The target is an Asp23/Gls24 family envelope stress response protein from Eubacteriales, or possibly one domain of it: MDVRNSIDGSLQISNEVVAKIAKLATLEIDGVADVSSGSMQSVRGLLSKASLQKPVTVDLSDGVAVVQVHVIAKYGSKIMPVCAKVQENVKQTIQNMTGITVSRVDVIVAGLEEPAADQHK

The starting design is a minibinder of 83 residues: NFFEIKLALALGGGSSREAASAFFNEYADLMIDAVENDDEEALEAIEAAVTQVGVPNEEFRFARRLLRRLLSWLYARLRRRRQ

A model of the two together, with the target as the first chain:
Amino acid sequence: MDVRNSIDGSLQISNEVVAKIAKLATLEIDGVADVSSGSMQSVRGLLSKASLQKPVTVDLSDGVAVVQVHVIAKYGSKIMPVCAKVQENVKQTIQNMTGITVSRVDVIVAGLEEPAADQHK
Amino acid sequence: NFFEIKLALALGGGSSREAASAFFNEYADLMIDAVENDDEEALEAIEAAVTQVGVPNEEFRFARRLLRRLLSWLYARLRRRRQ
Repeated sequence: MDVRNSIDGSLQISNEVVAKIAKLATLEIDGVADVSSGSMQSVRGLLSKASLQKPVTVDLSDGVAVVQVHVIAKYGSKIMPVCAKVQENVKQTIQNMTGITVSRVDVIVAGLEEPAADQHK
Repeated sequence: NFFEIKLALALGGGSSREAASAFFNEYADLMIDAVENDDEEALEAIEAAVTQVGVPNEEFRFARRLLRRLLSWLYARLRRRRQ
């Protein structure tokens, strides 16, 4: 890390902004239905308020970010290629938009989108 | 008021880095919220405000450059959704 992050180390970019960028970058990938911590909480997760836990977490230390995203994959998508594209796009997008070095992006598939419309009602 | 809030941050910031950081974070948050609400008019207003904010130091110049890059990416996303 050359003088690469001297200005980034000078700007204290909030974890919330980085997390919002990571969410949008994740949603750009075909095969991602949503950024959410749980399809298995779609019915019962609301009872525990555990669904309020953030589906995107960011750990910023010494100008380096470790990002974790929880995704709901589209029904029928190929999970491993989707996750790889999410990792690459999230890393590149955060670095491009903020100048923060991203050392790791963890993608957690928290569920699958149901094909039935009943989940919308 | 955007301008009044950002002016207060510039005047009240302890260090130029803290002021530039607040400038970046506040505008980035507004931009992303505008896109999430599918509000291109708000995004255009935010772009105009970013352009009108002065560049008192190199930290602000860097922050504005990042905001313009973020704006470009967000406009592309917004236009894609409208198709």

The site includes a target loop running from Ile7 to Ser14 and a neighbouring helical surface. There, the nonpolar Val17, Ile21, Leu24 and Met97 lie alongside the charged Glu16, Lys20, Lys23 and Glu28. The binder faces this site with its second and fourth helices. All structures here, and all verdicts on whether binding rises, falls or holds, come from computation rather than measurement. Each mutant is built on and compared with the working design, the best one so far.

Q: Binder Asp29, on helix 2, forms a salt bridge with target Lys20 and lies near target Glu16. What happens on changing aspartate 29 to serine?

A: Predicted affinity rises, and this becomes the working design. Ser29 hydrogen bonds to Lys20. A neutral side chain probably helps by keeping that partner while removing repulsion from the negative Glu16.

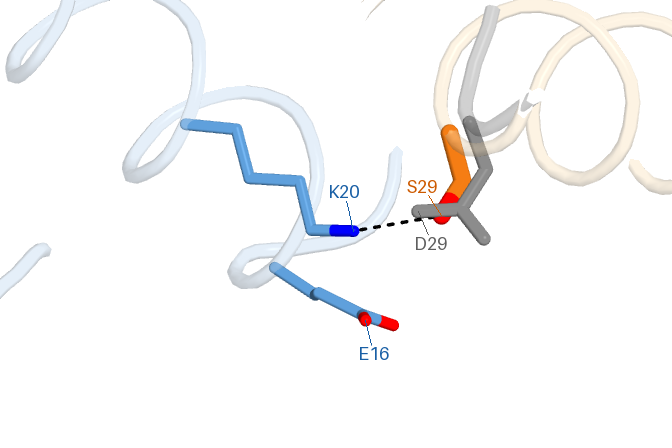
Aspartate 29 to serine, with the old side chain in gray, the new one in orange, and target Glu16 and Lys20 in blue. Dashes in these pictures mark polar contacts in a single prediction; the description keeps to bonds found in a majority of the models.

Q: Binder Phe24, on helix 2, rests against Leu11 and Ile13 of the target loop. How does phenylalanine 24 to leucine fare?

A: It ranks worse and is set aside. Leu24 reaches Ile13 but not Leu11, and several other contacts shift, with binder Ser29 losing its hydrogen bond. Leucine is also hydrophobic, but it likely fills this space less well than an aromatic ring.

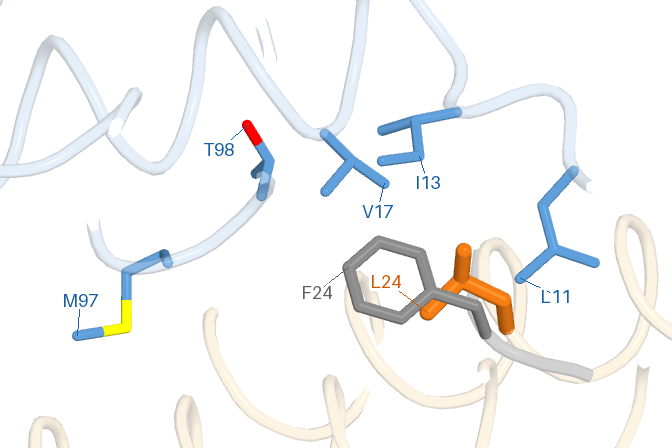
Phenylalanine 24 to leucine, with target Leu11, Ile13 and Met97.

Q: Binder Trp73, on helix 4, touches target Ile21, Leu24, Ala25, Thr93 and Met97, and hydrogen bonds to Glu28. What follows from tryptophan 73 to arginine?

A: The mutation is predicted to weaken binding, so tryptophan stays. Arg73 makes no salt bridge with Glu28. It instead bonds to the backbone of target Asn96 and lies against Asn96 and Met97. A flexible, charged chain seems a poor substitute for a broad ring on this largely nonpolar patch.

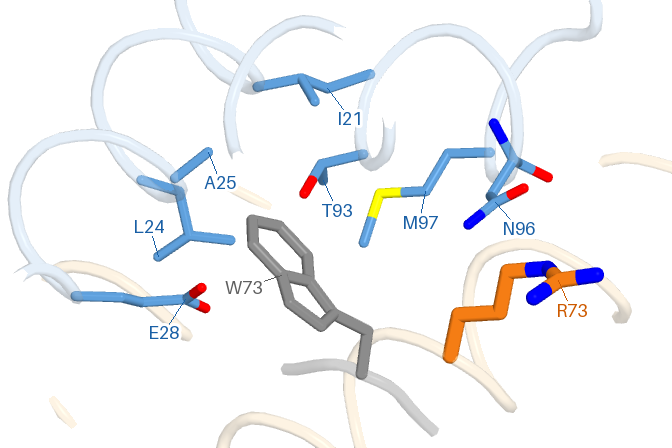
Tryptophan 73 to arginine, with target Ile21, Leu24, Glu28, Asn96 and Met97.

Q: Binder Ser21, on helix 2, sits against target Gln12 and hydrogen bonds to its backbone. What should we expect from serine 21 to threonine?

A: Predicted affinity falls sharply, and serine is retained. Thr21 makes the same contacts, so they do not explain the drop. Its extra methyl group may be awkward so close to the loop, or its branching may suit the helix poorly.

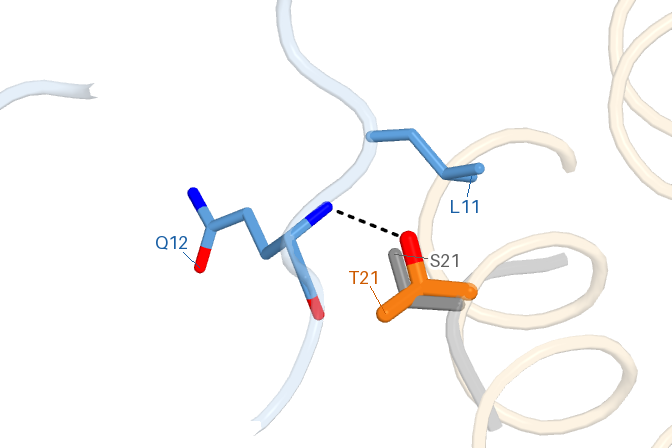
Serine 21 to threonine, beside target Leu11 and Gln12.

Q: The binder's own Leu11, on helix 1, has no lasting contact with the target. What does leucine 11 to glutamine do?

A: It comes out ahead in the prediction and joins Ser29 in the working design. Gln11 makes no lasting contact either, so the interface offers no explanation. An effect on the binder's own fold or surface is possible.

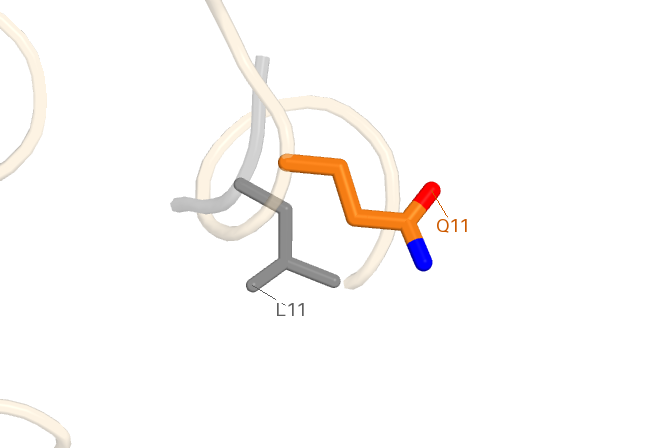
Leucine 11 to glutamine in the binder, with no target residue near enough to draw.

Q: Binder Phe62, on helix 4, leans on Gly9 and Leu11 of the target loop. Where does phenylalanine 62 to threonine rank?

A: It ranks about the same and is not adopted. Thr62 keeps the contact with Leu11 and loses Gly9, while binder Arg17 gains a hydrogen bond to the backbone of target Ser10. A large ring appears dispensable here.

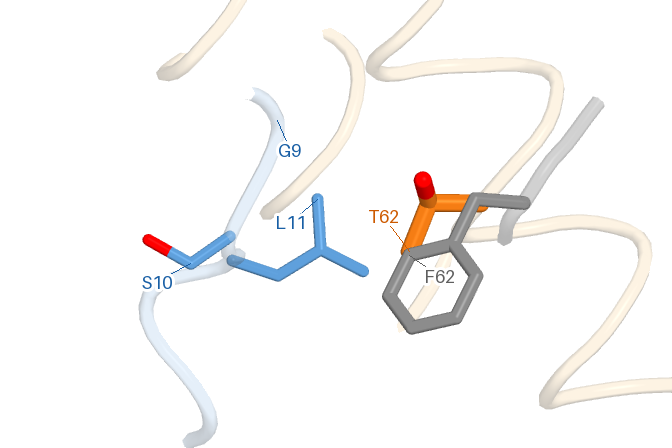
Phenylalanine 62 to threonine, with target Gly9, Ser10 and Leu11.

Q: Binder Ile32, on helix 2, nestles against target Lys20 and Leu24. What is the effect of isoleucine 32 to tyrosine?

A: It is predicted to weaken binding greatly, and isoleucine stays. Tyr32 touches the same residues, leaving the cause unclear. Its longer, rigid side chain may fit badly between the two helical surfaces.

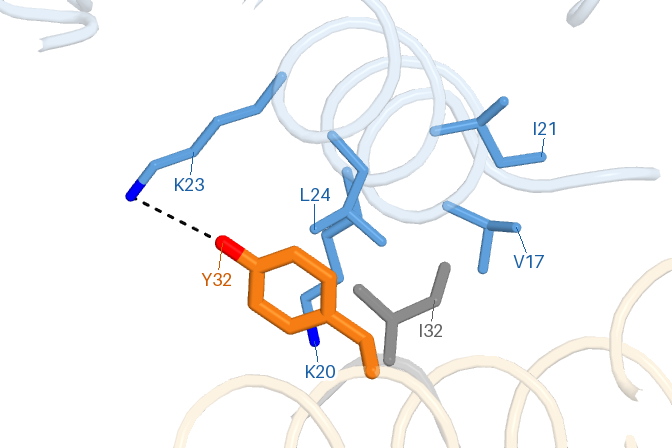
Isoleucine 32 to tyrosine, with target Lys20, Ile21 and Leu24.

Q: Binder Asn25, on helix 2, hydrogen bonds to the target backbone at Gln12 and Ser14 and touches Ile13 and Val17. Binder Arg80, on helix 4, pairs with target Glu28. What if we combine asparagine 25 to glutamine with arginine 80 to valine?

A: This mutant comes out far behind in the prediction, and neither mutation is kept. Gln25 bonds to Ser14 but loses Gln12 and Ile13, and Val80 gives up the salt bridge. Binder Ala28, Ser29 and Arg77 also lose contacts. The longer amide may be out of register with the loop, but the damage cannot be assigned to either mutation alone.

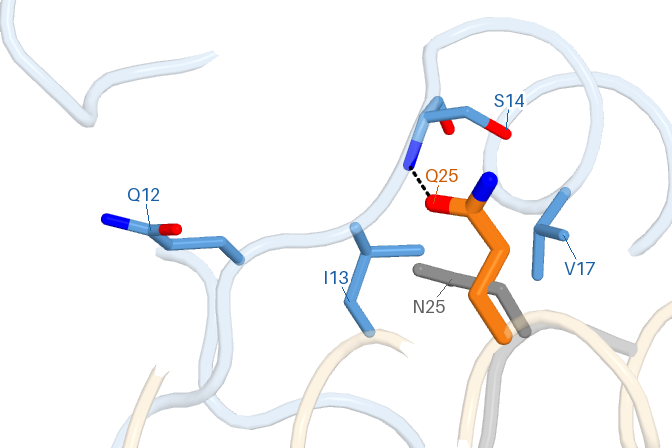
Asparagine 25 to glutamine, with target Gln12, Ile13, Ser14 and Val17.

Q: Binder Leu74, on helix 4, only grazes target Leu24. How does leucine 74 to glutamine compare?

A: Predicted affinity is essentially unchanged, and the working design stands. Gln74 grazes the same residue, while contacts elsewhere come and go. The position is probably too peripheral for its polarity to matter much.

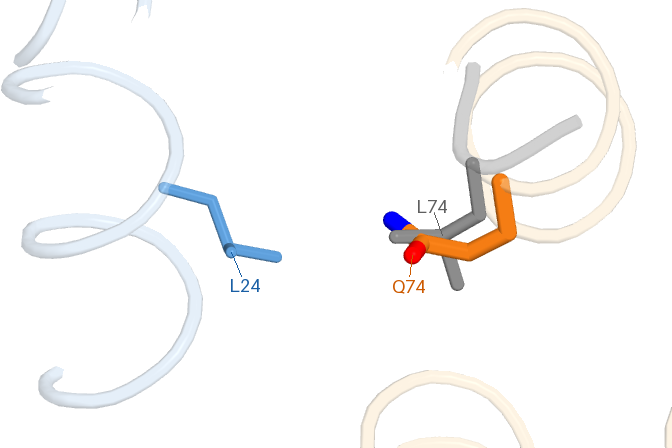
Leucine 74 to glutamine, near target Leu24.

Q: On helix 4, binder Ala63 touches target Leu11, and binder Leu70 lies against target Ile21 and Met97. What comes of alanine 63 to leucine together with leucine 70 to asparagine?

A: The pair ranks far worse and is dropped. Leu63 still touches Leu11, but binder Phe24 and Phe62 no longer do. Asn70 bonds to the backbone of Met97 and loses Ile21. Crowding at the loop and lost hydrophobic packing are both plausible, and this mutant cannot separate them.

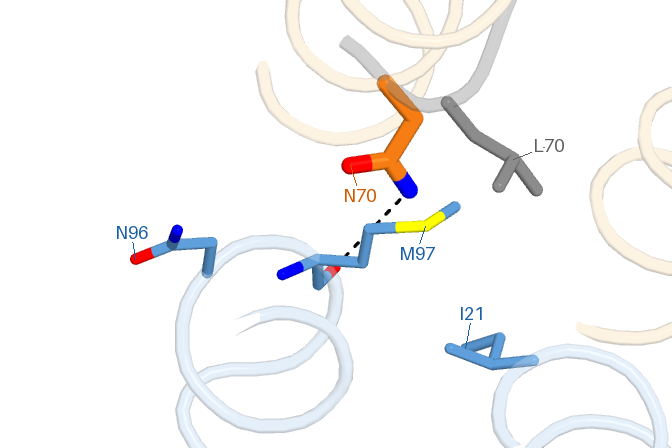
Leucine 70 to asparagine, with target Ile21, Asn96 and Met97.

Q: Binder Glu36, on helix 2, forms a salt bridge with target Lys23. What happens with glutamate 36 to serine?

A: The prediction comes out about level, so glutamate remains. Ser36 loses the bridge and merely brushes target Leu24. The ion pair may be worth little because water competes well for charges at an interface's edge.

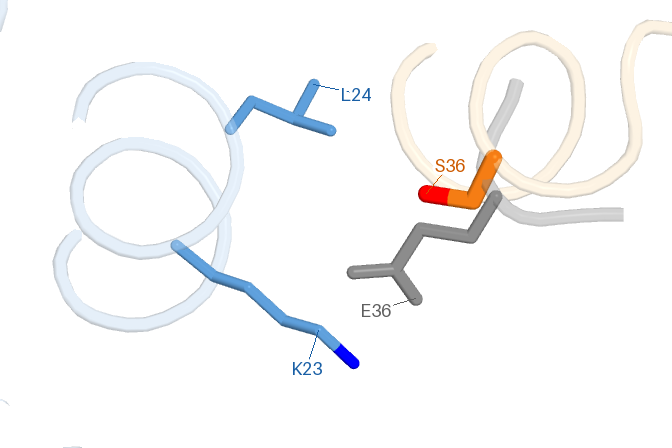
Glutamate 36 to serine, with target Lys23 and Leu24.

Q: Return to binder Leu70 and its contacts with target Ile21 and Met97. What does leucine 70 to arginine do on its own?

A: Predicted affinity falls steeply, and leucine is kept. Arg70 hydrogen bonds to the target backbone at Asn96 and Met97 but loses Ile21, while binder Arg69 loses its own bond to Asn96. Asparagine gave a similar pattern, suggesting that new hydrogen bonds do not repay the loss of nonpolar packing here.

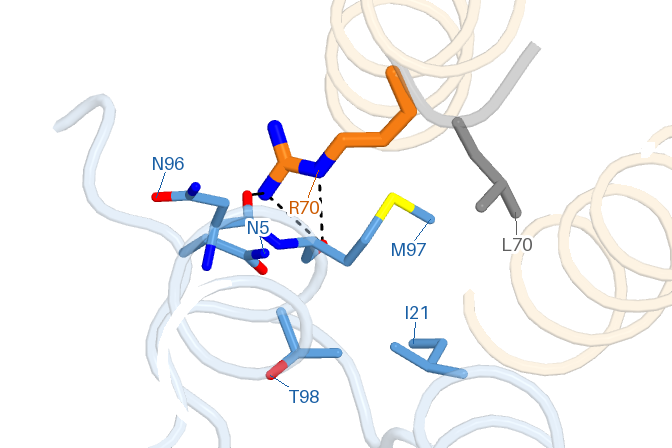
Leucine 70 to arginine, with target Ile21, Asn96, Met97 and Thr98.

Q: Binder Glu18, on helix 2, makes only glancing contact with target Gln12. How about glutamate 18 to methionine?

A: The ranking hardly moves, and the mutation is not taken up. Met18 finds no stable partner on the target, so probably neither side chain contributes much.

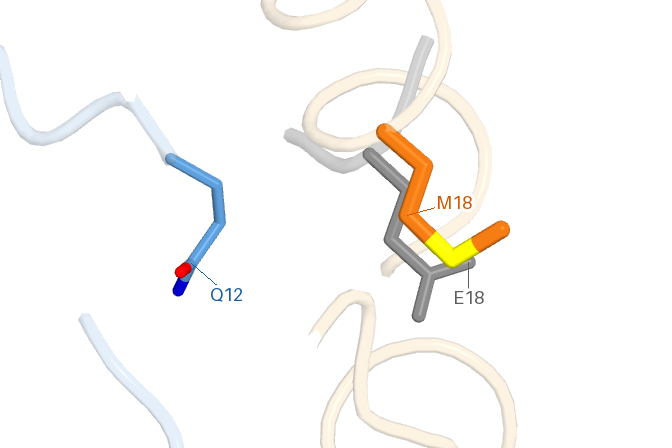
Glutamate 18 to methionine, near target Gln12.

Q: Binder Asp33, on helix 2, forms a salt bridge with target Lys20, as binder Arg80 does with target Glu28. What results from aspartate 33 to tyrosine plus arginine 80 to threonine?

A: Together they are predicted to weaken binding, and both are discarded. Neither new side chain holds a target contact, and binder Ser29 loses its bond to Lys20. Lost charge pairing is the likely cause, though we cannot tell which bridge matters more.

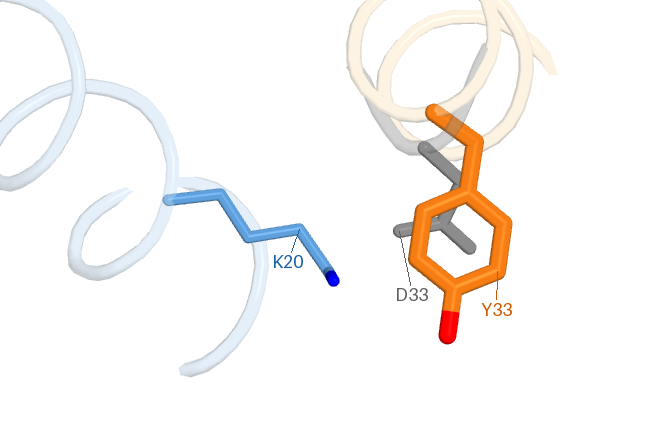
Aspartate 33 to tyrosine, with target Lys20.

Q: Binder Glu59, on helix 4, just skims target Leu11. Where does glutamate 59 to histidine land?

A: Predicted affinity holds roughly steady, and the working design is unchanged. His59 skims target Ser10 and Leu11, and binder Arg17 gains a bond to the Ser10 backbone. Such light contact probably leaves this position tolerant.

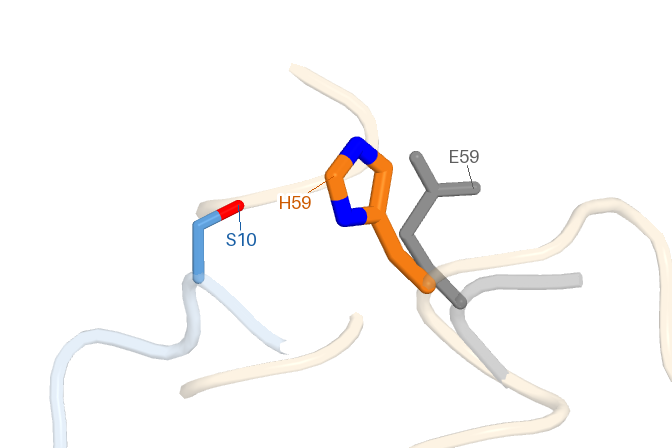
Glutamate 59 to histidine, near target Ser10.

Q: Binder Phe24 rests on target Leu11 and Ile13. Binder Arg77, on helix 4, touches target Leu24 and hydrogen bonds to its backbone. What do phenylalanine 24 to tyrosine and arginine 77 to phenylalanine do together?

A: They are predicted to strengthen binding, and both enter the working design. Tyr24 keeps the loop contacts and adds a hydrogen bond to the backbone of target Met97. Phe77 gives up the backbone bond and lies against target Leu24 and Glu28. The added hydroxyl, the new ring or both could be responsible, since neither mutation is tested alone.

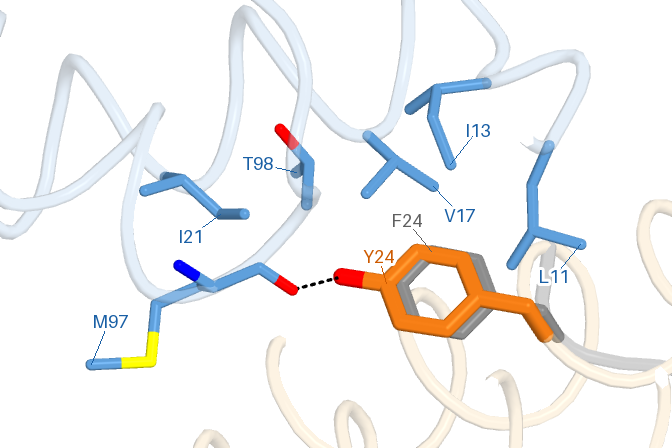
Phenylalanine 24 to tyrosine, with target Leu11, Ile13 and Met97.

The best design overall carries aspartate 29 to serine, leucine 11 to glutamine, phenylalanine 24 to tyrosine and arginine 77 to phenylalanine. It ranks far better than the start, and its interface is predicted with confidence. Its sequence is: NFFEIKLALAQGGGSSREAASAFYNEYASLMIDAVENDDEEALEAIEAAVTQVGVPNEEFRFARRLLRRLLSWLYAFLRRRRQ

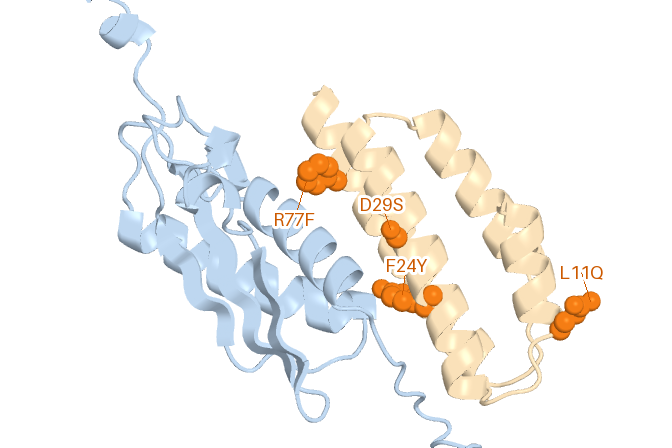
The final complex, with the target in pale blue, the binder in pale orange and the side chains that differ from the start as orange spheres.

What, then, does this target want from a binder? Along the target loop, the predictions favor short polar side chains that bond to the backbone: binder Ser21 and probably Asn25, which is changed only in a pair. At binder position 24 they favor an aromatic ring over leucine, and tyrosine can span from the loop to target Met97.

Over target Ile21, Leu24 and Met97, they favor well-fitted hydrophobic side chains: binder Ile32, Leu70 and Trp73, perhaps helped by Phe77. Near target Glu16 they favor a neutral hydrogen-bonding residue at binder position 29, and they support keeping the salt bridges of Asp33 and Arg80, judged together. Away from the interface, binder Gln11 is preferred for reasons unknown, while positions 18, 36, 59, 62 and 74 each tolerate the one substitution tried.

The changes to avoid, by these predictions, are polar or charged replacements for binder Leu70 and Trp73, a negative charge at position 29, and extra bulk at positions 21 and 32, even when the contacts look the same.